The starting design is an 87-residue helical minibinder that lays its second and third helices against a NUDIX hydrolase from Alphaproteobacteria, covering a pair of strands, nearby loops and the end of a helix.

Target sequence: MKALGLPRRGNSLLVAEVRADDGRLKGVRPLGGSVAFGERVEDALIREFREELGVTVSVLGGPRVMENIFTHEGQVGHEVLFLFPVALPPGLFDGPERFVFHEDSGTACVARWCDLDGLDVPGGPDLFPAGLKARLRDAWDAEP

Starting binder: MVEFMMSVYRRYPKRFGQTLQLVLIQIGVSAELLNEFVEVATDPDATVADVRRFVEKLYREYFAPNPANAALLVSMLREAAAEEDNR

Computed backbone of the complex, before any changes:
């Protein structure tokens, strides 16, 4: 199980770059991580943002649930994802475009704001997991 | 101040980067400086000398001219280092 946070800035989503070993950008994904055994999914989300960015996020609503079935390096993965709309601390992340965070491995990675319309299109990065863009588009179009 | 910052970096490089990022954003440094910070922080080949060079630039341009910004960074780095010392 994974808990993923979906900070929004206008039409943009805060995402983490996913890179191949040679440095090529493979795509982007939401920030978050694995839910520990016995951990509530909302607590896992808050913990992950504190670990990754050093901030406490506000959870804006209940999670939406998504299954993710994928193949990675010849192995089939099957995940249940809990997708939370979140707010970053006000005024802190609104201006900058790129940020550093660290994965559980300690690897320094780039997070950045990406316009949703530029994801999953020719010339733009893929948004992982597959299908997430459509779910976000539906959710964001339903907002006032 | 530079030697203090480098001492925290050597002991707790991940926590140093996270704390510095928050301070740089909060004090409103230029987009160019934030991009430079990201490049240094994510470069697997960056040396301690590369980090020191960037820290010296920060001191000269943002912390020496503004004691309030320097106090904020020193306070946050001291707190971060104390938390790591207690883990």
């Amino acid at each position: 199980m994974k808990a993923l946070g979906l900070p929004r800035r206008g039409n943009s989503l805060l995402v983490a770059e996913v890179r191949a070993d040679d440095g090529r950008l493979k795509g982007v994904r939401p920030l978050g991580g694995s839910v520990a055994f016995g951990e509530r999914v909302e607590d896992a989300l808050i913990r992950e943002f504190r670990e990754e960015l050093g901030v406490t996020v506000s959870v804006l609503g209940g999670p939406r649930v998504m299954e993710n079935i994928f193949t990675h390096e010849g192995q089939v993965g099957h995940e249940v994802l809990f997708l939370f709309p979140v707010a970053l601390p006000p005024g802190l992340f609104d201006g900058p475009e790129r940020f550093v965070f660290h994965e559980d491995s300690g690897t320094a990675c780039v997070a950045r704001w990406c316009d949703l319309d530029g994801l999953d299109v020719p010339g733009g990065p893929d948004l992982f997991p597959a299908g997430l863009k459509a779910r976000l588009r539906d959710a964001w179009d339903a907002e006032p | 101040m530079v030697e203090f910052m480098m001492s925290v970096y050597r002991r707790y490089p991940k926590r140093f980067g996270q704390t510095l990022q928050l301070v740089l954003i909060q004090i409103g440094v230029s987009a160019e400086l934030l991009n430079e910070f990201v490049e240094v922080a994510t470069d697997p080949d960056a040396t301690v000398a590369d980090v020191r060079r960037f820290v010296e630039k920060l001191y000269r341009e943002y912390f020496a001219p503004n004691p309030a910004n320097a106090a904020l960074l020193v306070s946050m780095l001291r707190e971060a280092a104390a938390e790591e010392d207690n883990r």

On binder helix 2, Gln18 and Gln21 hydrogen-bond to the target's backbone, while Leu22 and Ile25 meet hydrophobic side chains. Helix 3 gathers Phe37, Val38, Ala41 and Thr42 around target Val100, and its Glu39 pairs with target Arg98. All structures and binding changes described here come from computer prediction, with nothing measured in the lab. Each variant is compared with the parent, the best design up to that point.

Lys14Tyr replaces a helix 2 lysine that rests against target His102. The variant comes out about level in the prediction, and the edit is not kept. Tyrosine meets the same histidine while a few contacts elsewhere slip, so the ring seems to offer no net gain.

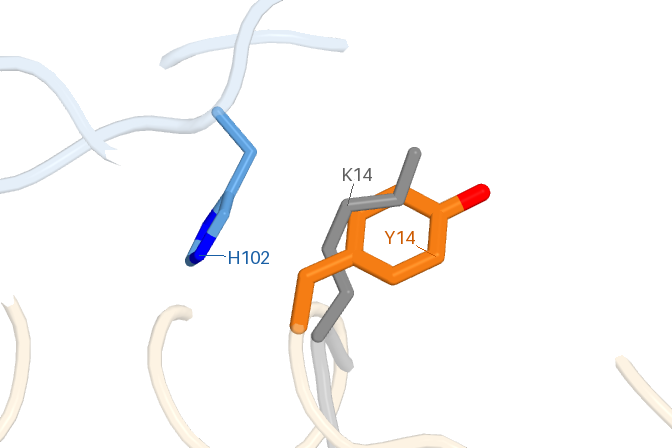
Lys14Tyr beside target His102, with the old side chain gray, the new one orange and the target blue. The close-ups each come from a single predicted structure, whose polar contacts are dashed; only those that persist from model to model count as bonds in the text.

Tyr9Phe removes a hydroxyl from a helix 1 residue that has no lasting contact with the target. Predicted binding is essentially unchanged, and Tyr9 stays. Phenylalanine also sits outside the interface, which probably explains the indifference.

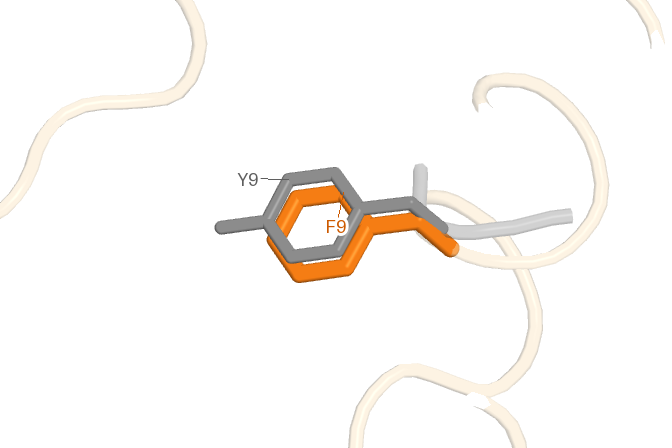
Tyr9Phe, with no target residue near enough to draw.

Ile25Phe + Leu34Lys + Phe37Tyr alters three hydrophobic contacts: Ile25 lies against target Leu92, Pro96 and Phe99, Leu34 against target Pro96, and Phe37 against target Val100. This is a poorer predicted binder and is dropped. All three positions keep their partners, and Phe25 adds target Phe93, so the contacts neither explain the decline nor single out an edit.

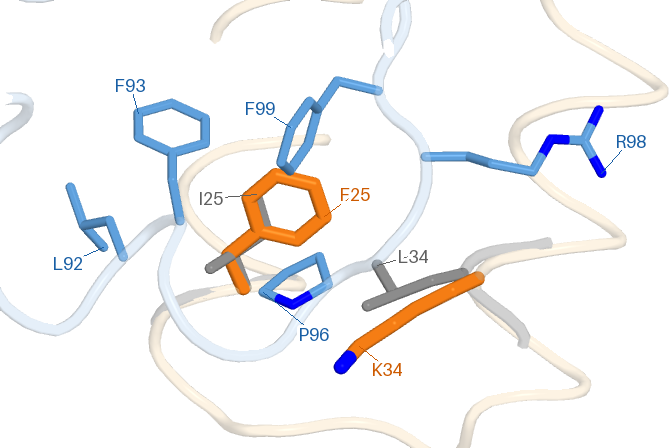
Ile25Phe and Leu34Lys with target Leu92, Phe93, Pro96, Arg98 and Phe99.

Gly17Ile adds a side chain on helix 2, where glycine makes no steady contact with the target. It comes out far ahead in the prediction and becomes the parent. Ile17 leans on target His102, and binder Gln18 gains a hydrogen bond to the backbone of target Glu52, although some contacts with target Val100 and Cys109 lapse. Isoleucine probably fills empty space, and replacing a flexible glycine may also steady the helix.

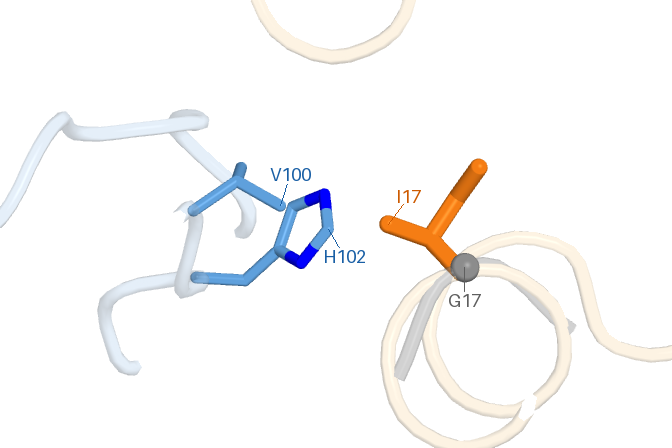
Gly17Ile with target Val100 and His102.

Val55Leu lengthens a residue on binder helix 4, away from the interface. It is expected to make little difference, so the parent stands. The leucine does not engage the target either.

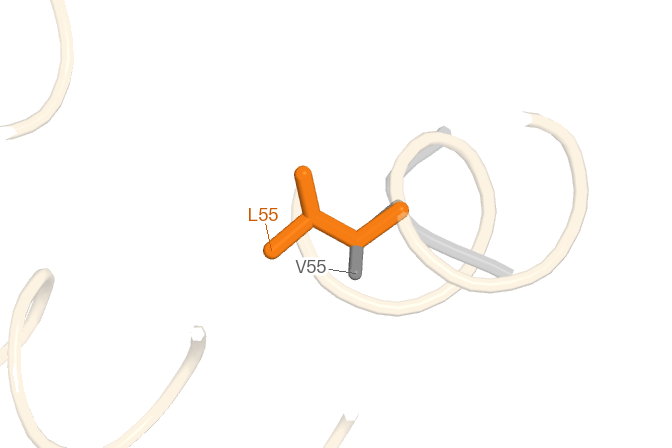
Val55Leu, with no target residue within drawing range.

In Gln26Val + Asn35Glu + Thr42Phe, Gln26 and Asn35 only graze target Leu92 and Arg98 respectively, whereas Thr42 sits against target Val100 and Ala108. The variant falls far behind in the prediction and is set aside. Glu35 forms a salt bridge with target Arg98, and Phe42 loses target Val100 while reaching Cys109 and Val110. A large ring may fit badly against these strands, but its effect cannot be separated from the other edits.

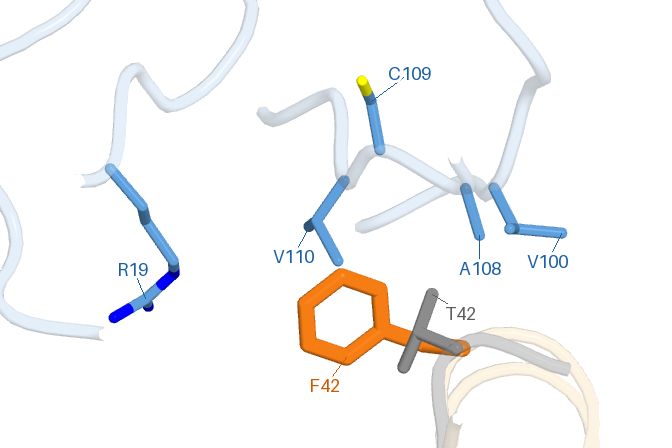
Thr42Phe with target Arg19, Val100, Ala108, Cys109 and Val110.

Val38Trp enlarges a helix 3 residue that touches target Arg98 and Phe99. The edit is expected to hurt badly, and valine stays. Tryptophan trades target Phe99 for Val110, and the salt bridge from binder Glu39 to target Arg98 disappears. The likely cause is too much bulk where helix and strand lie close.

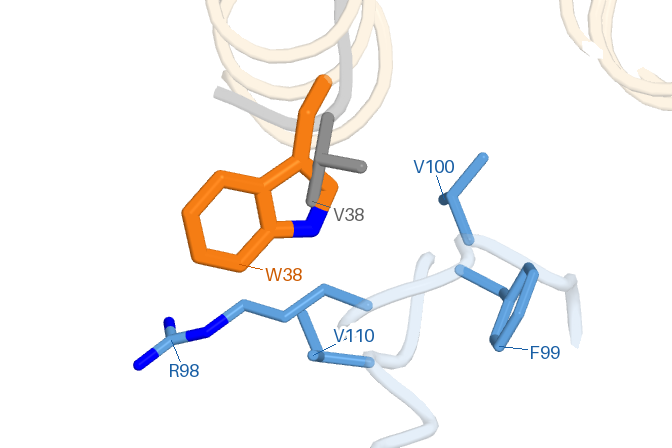
Val38Trp with target Arg98, Phe99, Val100 and Val110.

Asn35Asp puts a negative charge where asparagine just brushes target Arg98. The prediction hardly moves, and the edit is not carried forward. Asp35 does form a salt bridge with that arginine. Binder Glu39 already pairs with it in the parent, however, and surface ion pairs often gain little over contact with water.

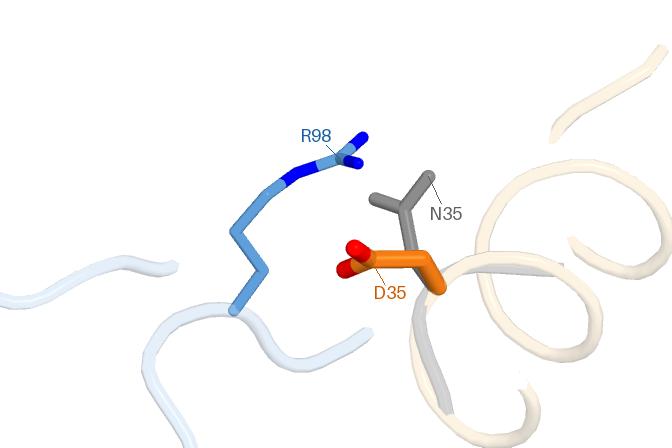
Asn35Asp beside target Arg98.

Ile25Lys brings a charge to the position that covers target Leu92, Pro96 and Phe99. The result is a much poorer predicted binder, leaving the parent in place. Lysine makes a salt bridge with target Glu97, but both it and binder Leu34 lose target Pro96. The ion pair apparently cannot repay the loss of hydrophobic packing.

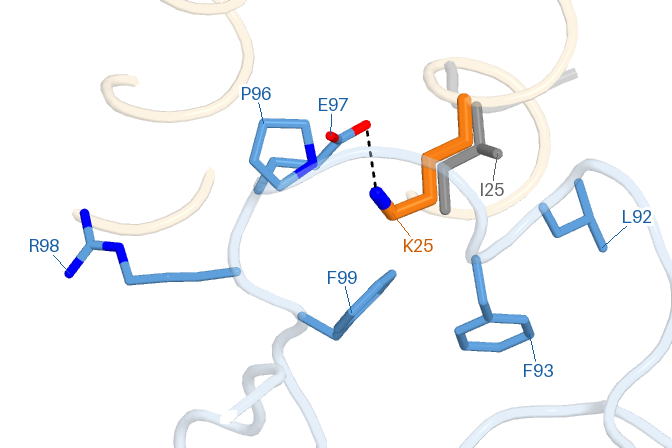
Ile25Lys with target Leu92, Phe93, Pro96, Glu97 and Phe99.

Gln18Trp replaces a glutamine that hydrogen-bonds to the backbone of target Glu51 and Glu52 and lies along Leu53 and Gly54. It comes out far behind in the prediction and is discarded. Tryptophan touches target Leu53 and Phe93 without those bonds, and contacts shift as far away as binder Leu34. A broad, rigid ring may disturb how the binder seats.

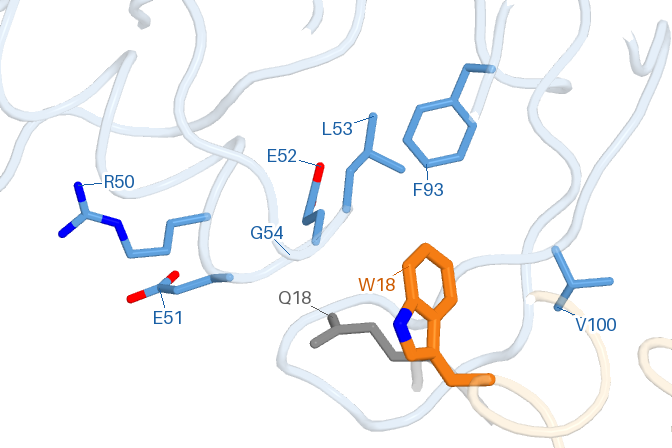
Gln18Trp with target Arg50 through Gly54, Phe93 and Val100.

Gln21Asn + Leu22Phe + Val38Met edits the middle of the interface. Gln21 touches target Phe99 and bonds to the backbone of Val100, Leu22 meets target Gly54 and Val55, and Val38 meets target Arg98 and Phe99. Predicted binding is far poorer, and none of the edits is kept. The binder cannot be placed reliably on the target, so there are no new contacts to interpret or to blame.

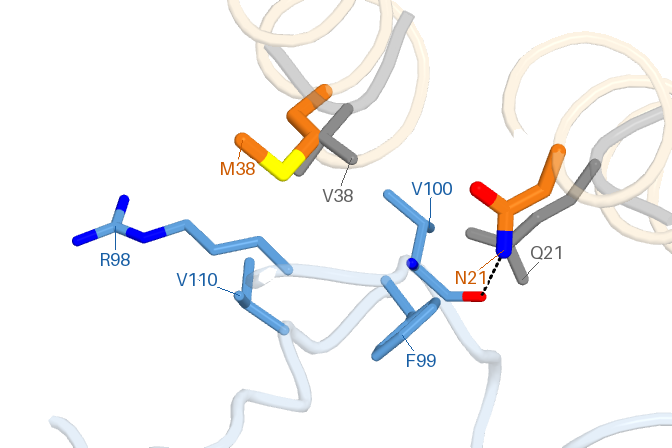
Val38Met and Gln21Asn with target Arg98, Phe99, Val100 and Val110.

Val38Tyr puts a phenol ring in place of the valine beside target Arg98 and Phe99. This variant is a far poorer predicted binder and is dropped. Tyrosine hydrogen-bonds to the backbone of target Arg98 and touches Val100, but loses Phe99, and binder Glu39 loses its salt bridge. The resemblance to tryptophan suggests that this site has no room for an aromatic side chain.

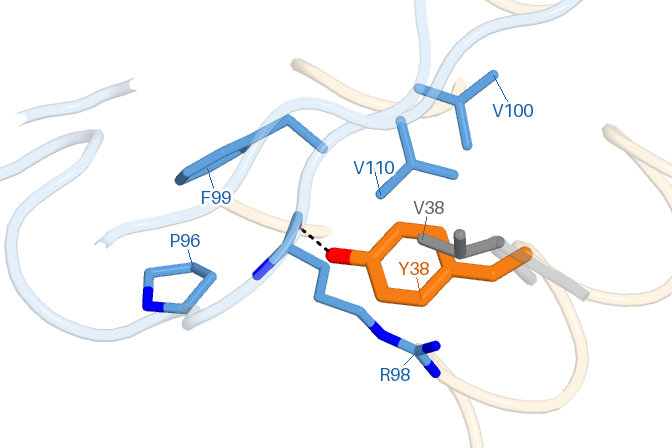
Val38Tyr with target Pro96, Arg98, Phe99, Val100 and Val110.

Ile25Leu moves the branch point of the side chain facing target Leu92, Pro96 and Phe99. It comes out ahead in the prediction and joins Gly17Ile in the parent. Leucine keeps those partners and also reaches target Phe93. With the same volume and hydrophobic character, it probably benefits from its shape, and perhaps from its greater preference for helices.

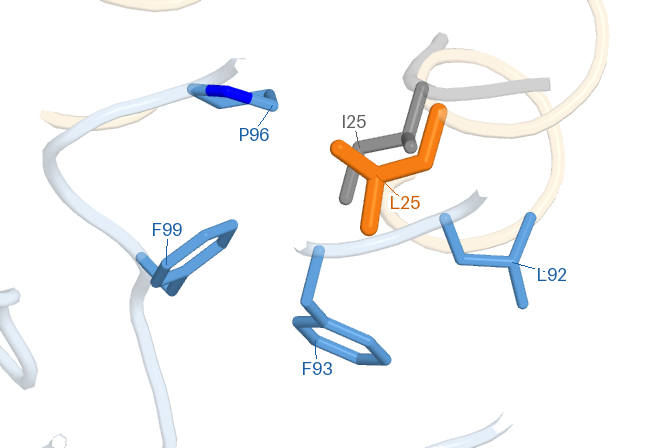
Ile25Leu with target Leu92, Phe93, Pro96 and Phe99.

Gln18Val puts a small nonpolar residue where glutamine bonds to the backbone of target Glu51 and Glu52 and touches Leu53 and Gly54. The prediction is about even, so glutamine remains. Valine retains only target Leu53, while binder Gln26 picks up target Leu92. The glutamine's hydrogen bonds thus appear dispensable, which points to bulk as tryptophan's problem here.

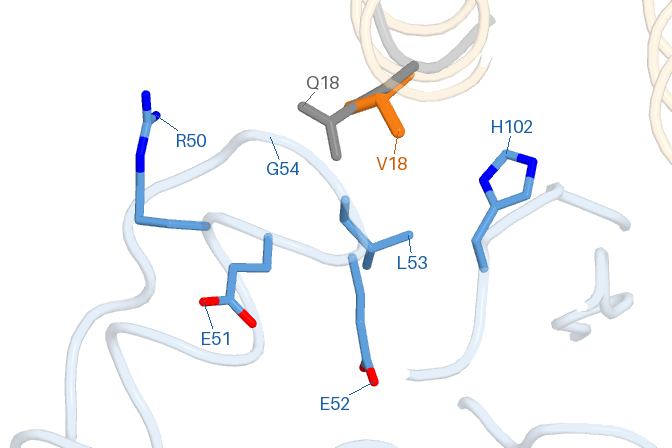
Gln18Val with target Arg50 through Gly54 and His102.

Ile17Leu + Gln18Leu + Leu25Ile changes the helix 2 residues that meet, respectively, target His102, the target's Glu51 to Gly54 stretch, and its hydrophobic patch around Phe93. Together the edits are expected to hurt greatly, and they are not adopted. Leu17 only skims the histidine, Leu18 keeps its packing without the hydrogen bonds, and Ile25 still touches the whole patch. Undoing the favorable Leu25 and loosening position 17 could both contribute.

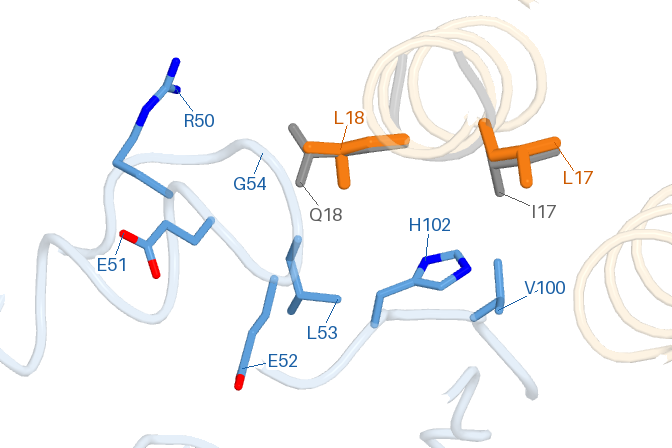
Gln18Leu and Ile17Leu with target Arg50 through Gly54, Val100 and His102.

Lys14His + Leu22Thr + Glu39Trp replaces the partners of target His102, Gly54 and Arg98, in that order. The variant lands far behind in the prediction, and the parent holds. His14 adds a hydrogen bond to target His102, but Thr22 scarcely reaches target Gly54 and Trp39 finds no steady partner. Losing the salt bridge or the leucine's hydrophobic surface may matter, though neither edit is tested alone.

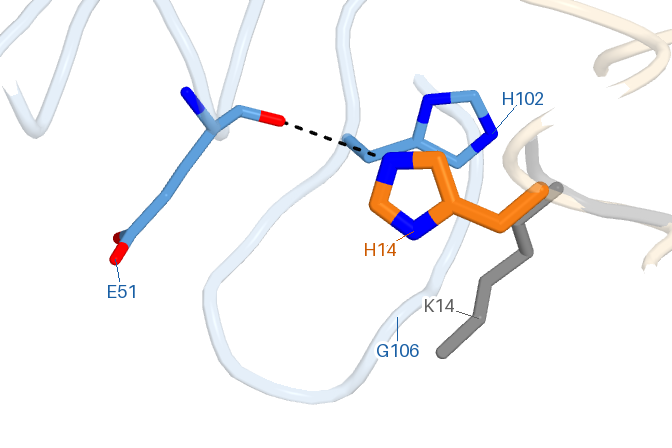
Lys14His with target Glu51, His102 and Gly106.

Leu25Val shortens the residue spanning target Leu92, Phe93, Pro96 and Phe99. It is a poorer predicted binder, so leucine stays. Valine holds target Leu92 and Pro96 but loses both phenylalanines, suggesting that this position needs reach as well as hydrophobicity.

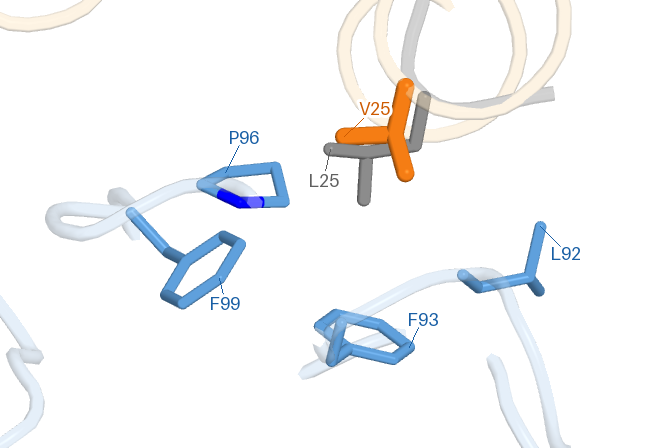
Leu25Val with target Leu92, Phe93, Pro96 and Phe99.

Gln18Arg + Glu39Asp + Leu58Ala changes the glutamine bonded to the backbone of target Glu51 and Glu52, the glutamate paired with target Arg98, and a helix 4 leucine outside the interface. The combination is expected to help and becomes the parent. Arg18 hydrogen-bonds to the backbone of target Arg50 and Glu51 while still lying along Leu53 and Gly54. Asp39 keeps the salt bridge, Ala58 stays clear of the target, and binder Ile17 and Thr42 gain target Val100 and Val110 respectively. Arginine may suit the exposed carbonyls at the end of the target helix, but no single edit can be credited.

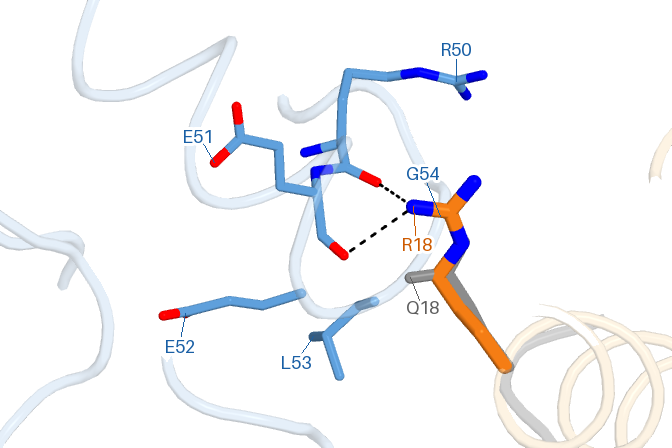
Gln18Arg with target Arg50, Glu51, Glu52, Leu53 and Gly54.

The best design overall carries Gly17Ile + Gln18Arg + Ile25Leu + Glu39Asp + Leu58Ala. It is a far better predicted binder than the start, and its interface is modelled with confidence.

Final binder: MVEFMMSVYRRYPKRFIRTLQLVLLQIGVSAELLNEFVDVATDPDATVADVRRFVEKAYREYFAPNPANAALLVSMLREAAAEEDNR

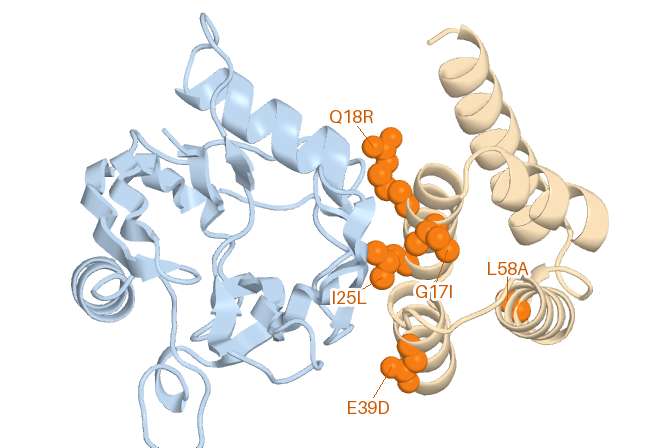
The final complex, with the target pale blue, the binder pale orange and side chains that differ from the start as orange spheres.

Against this target, the predictions favor well-fitted aliphatic side chains on binder helix 2: isoleucine at 17 against target Val100 and His102, and leucine at 25 across target Leu92, Phe93, Pro96 and Phe99. Binder position 18 accepts glutamine or valine, and holds arginine in the best combination. That design also retains Gln21 bonded to the backbone of target Val100, compact Val38 and Thr42 against the target strands, and an acidic residue at 39 facing target Arg98, although of these positions only 38 is tested alone.

The predictions disfavor tryptophan at binder position 18, large aromatic rings at 38, and lysine or the shorter valine at 25. They give little reward for an extra salt bridge or hydrogen bond in itself, especially one gained at the expense of close hydrophobic packing.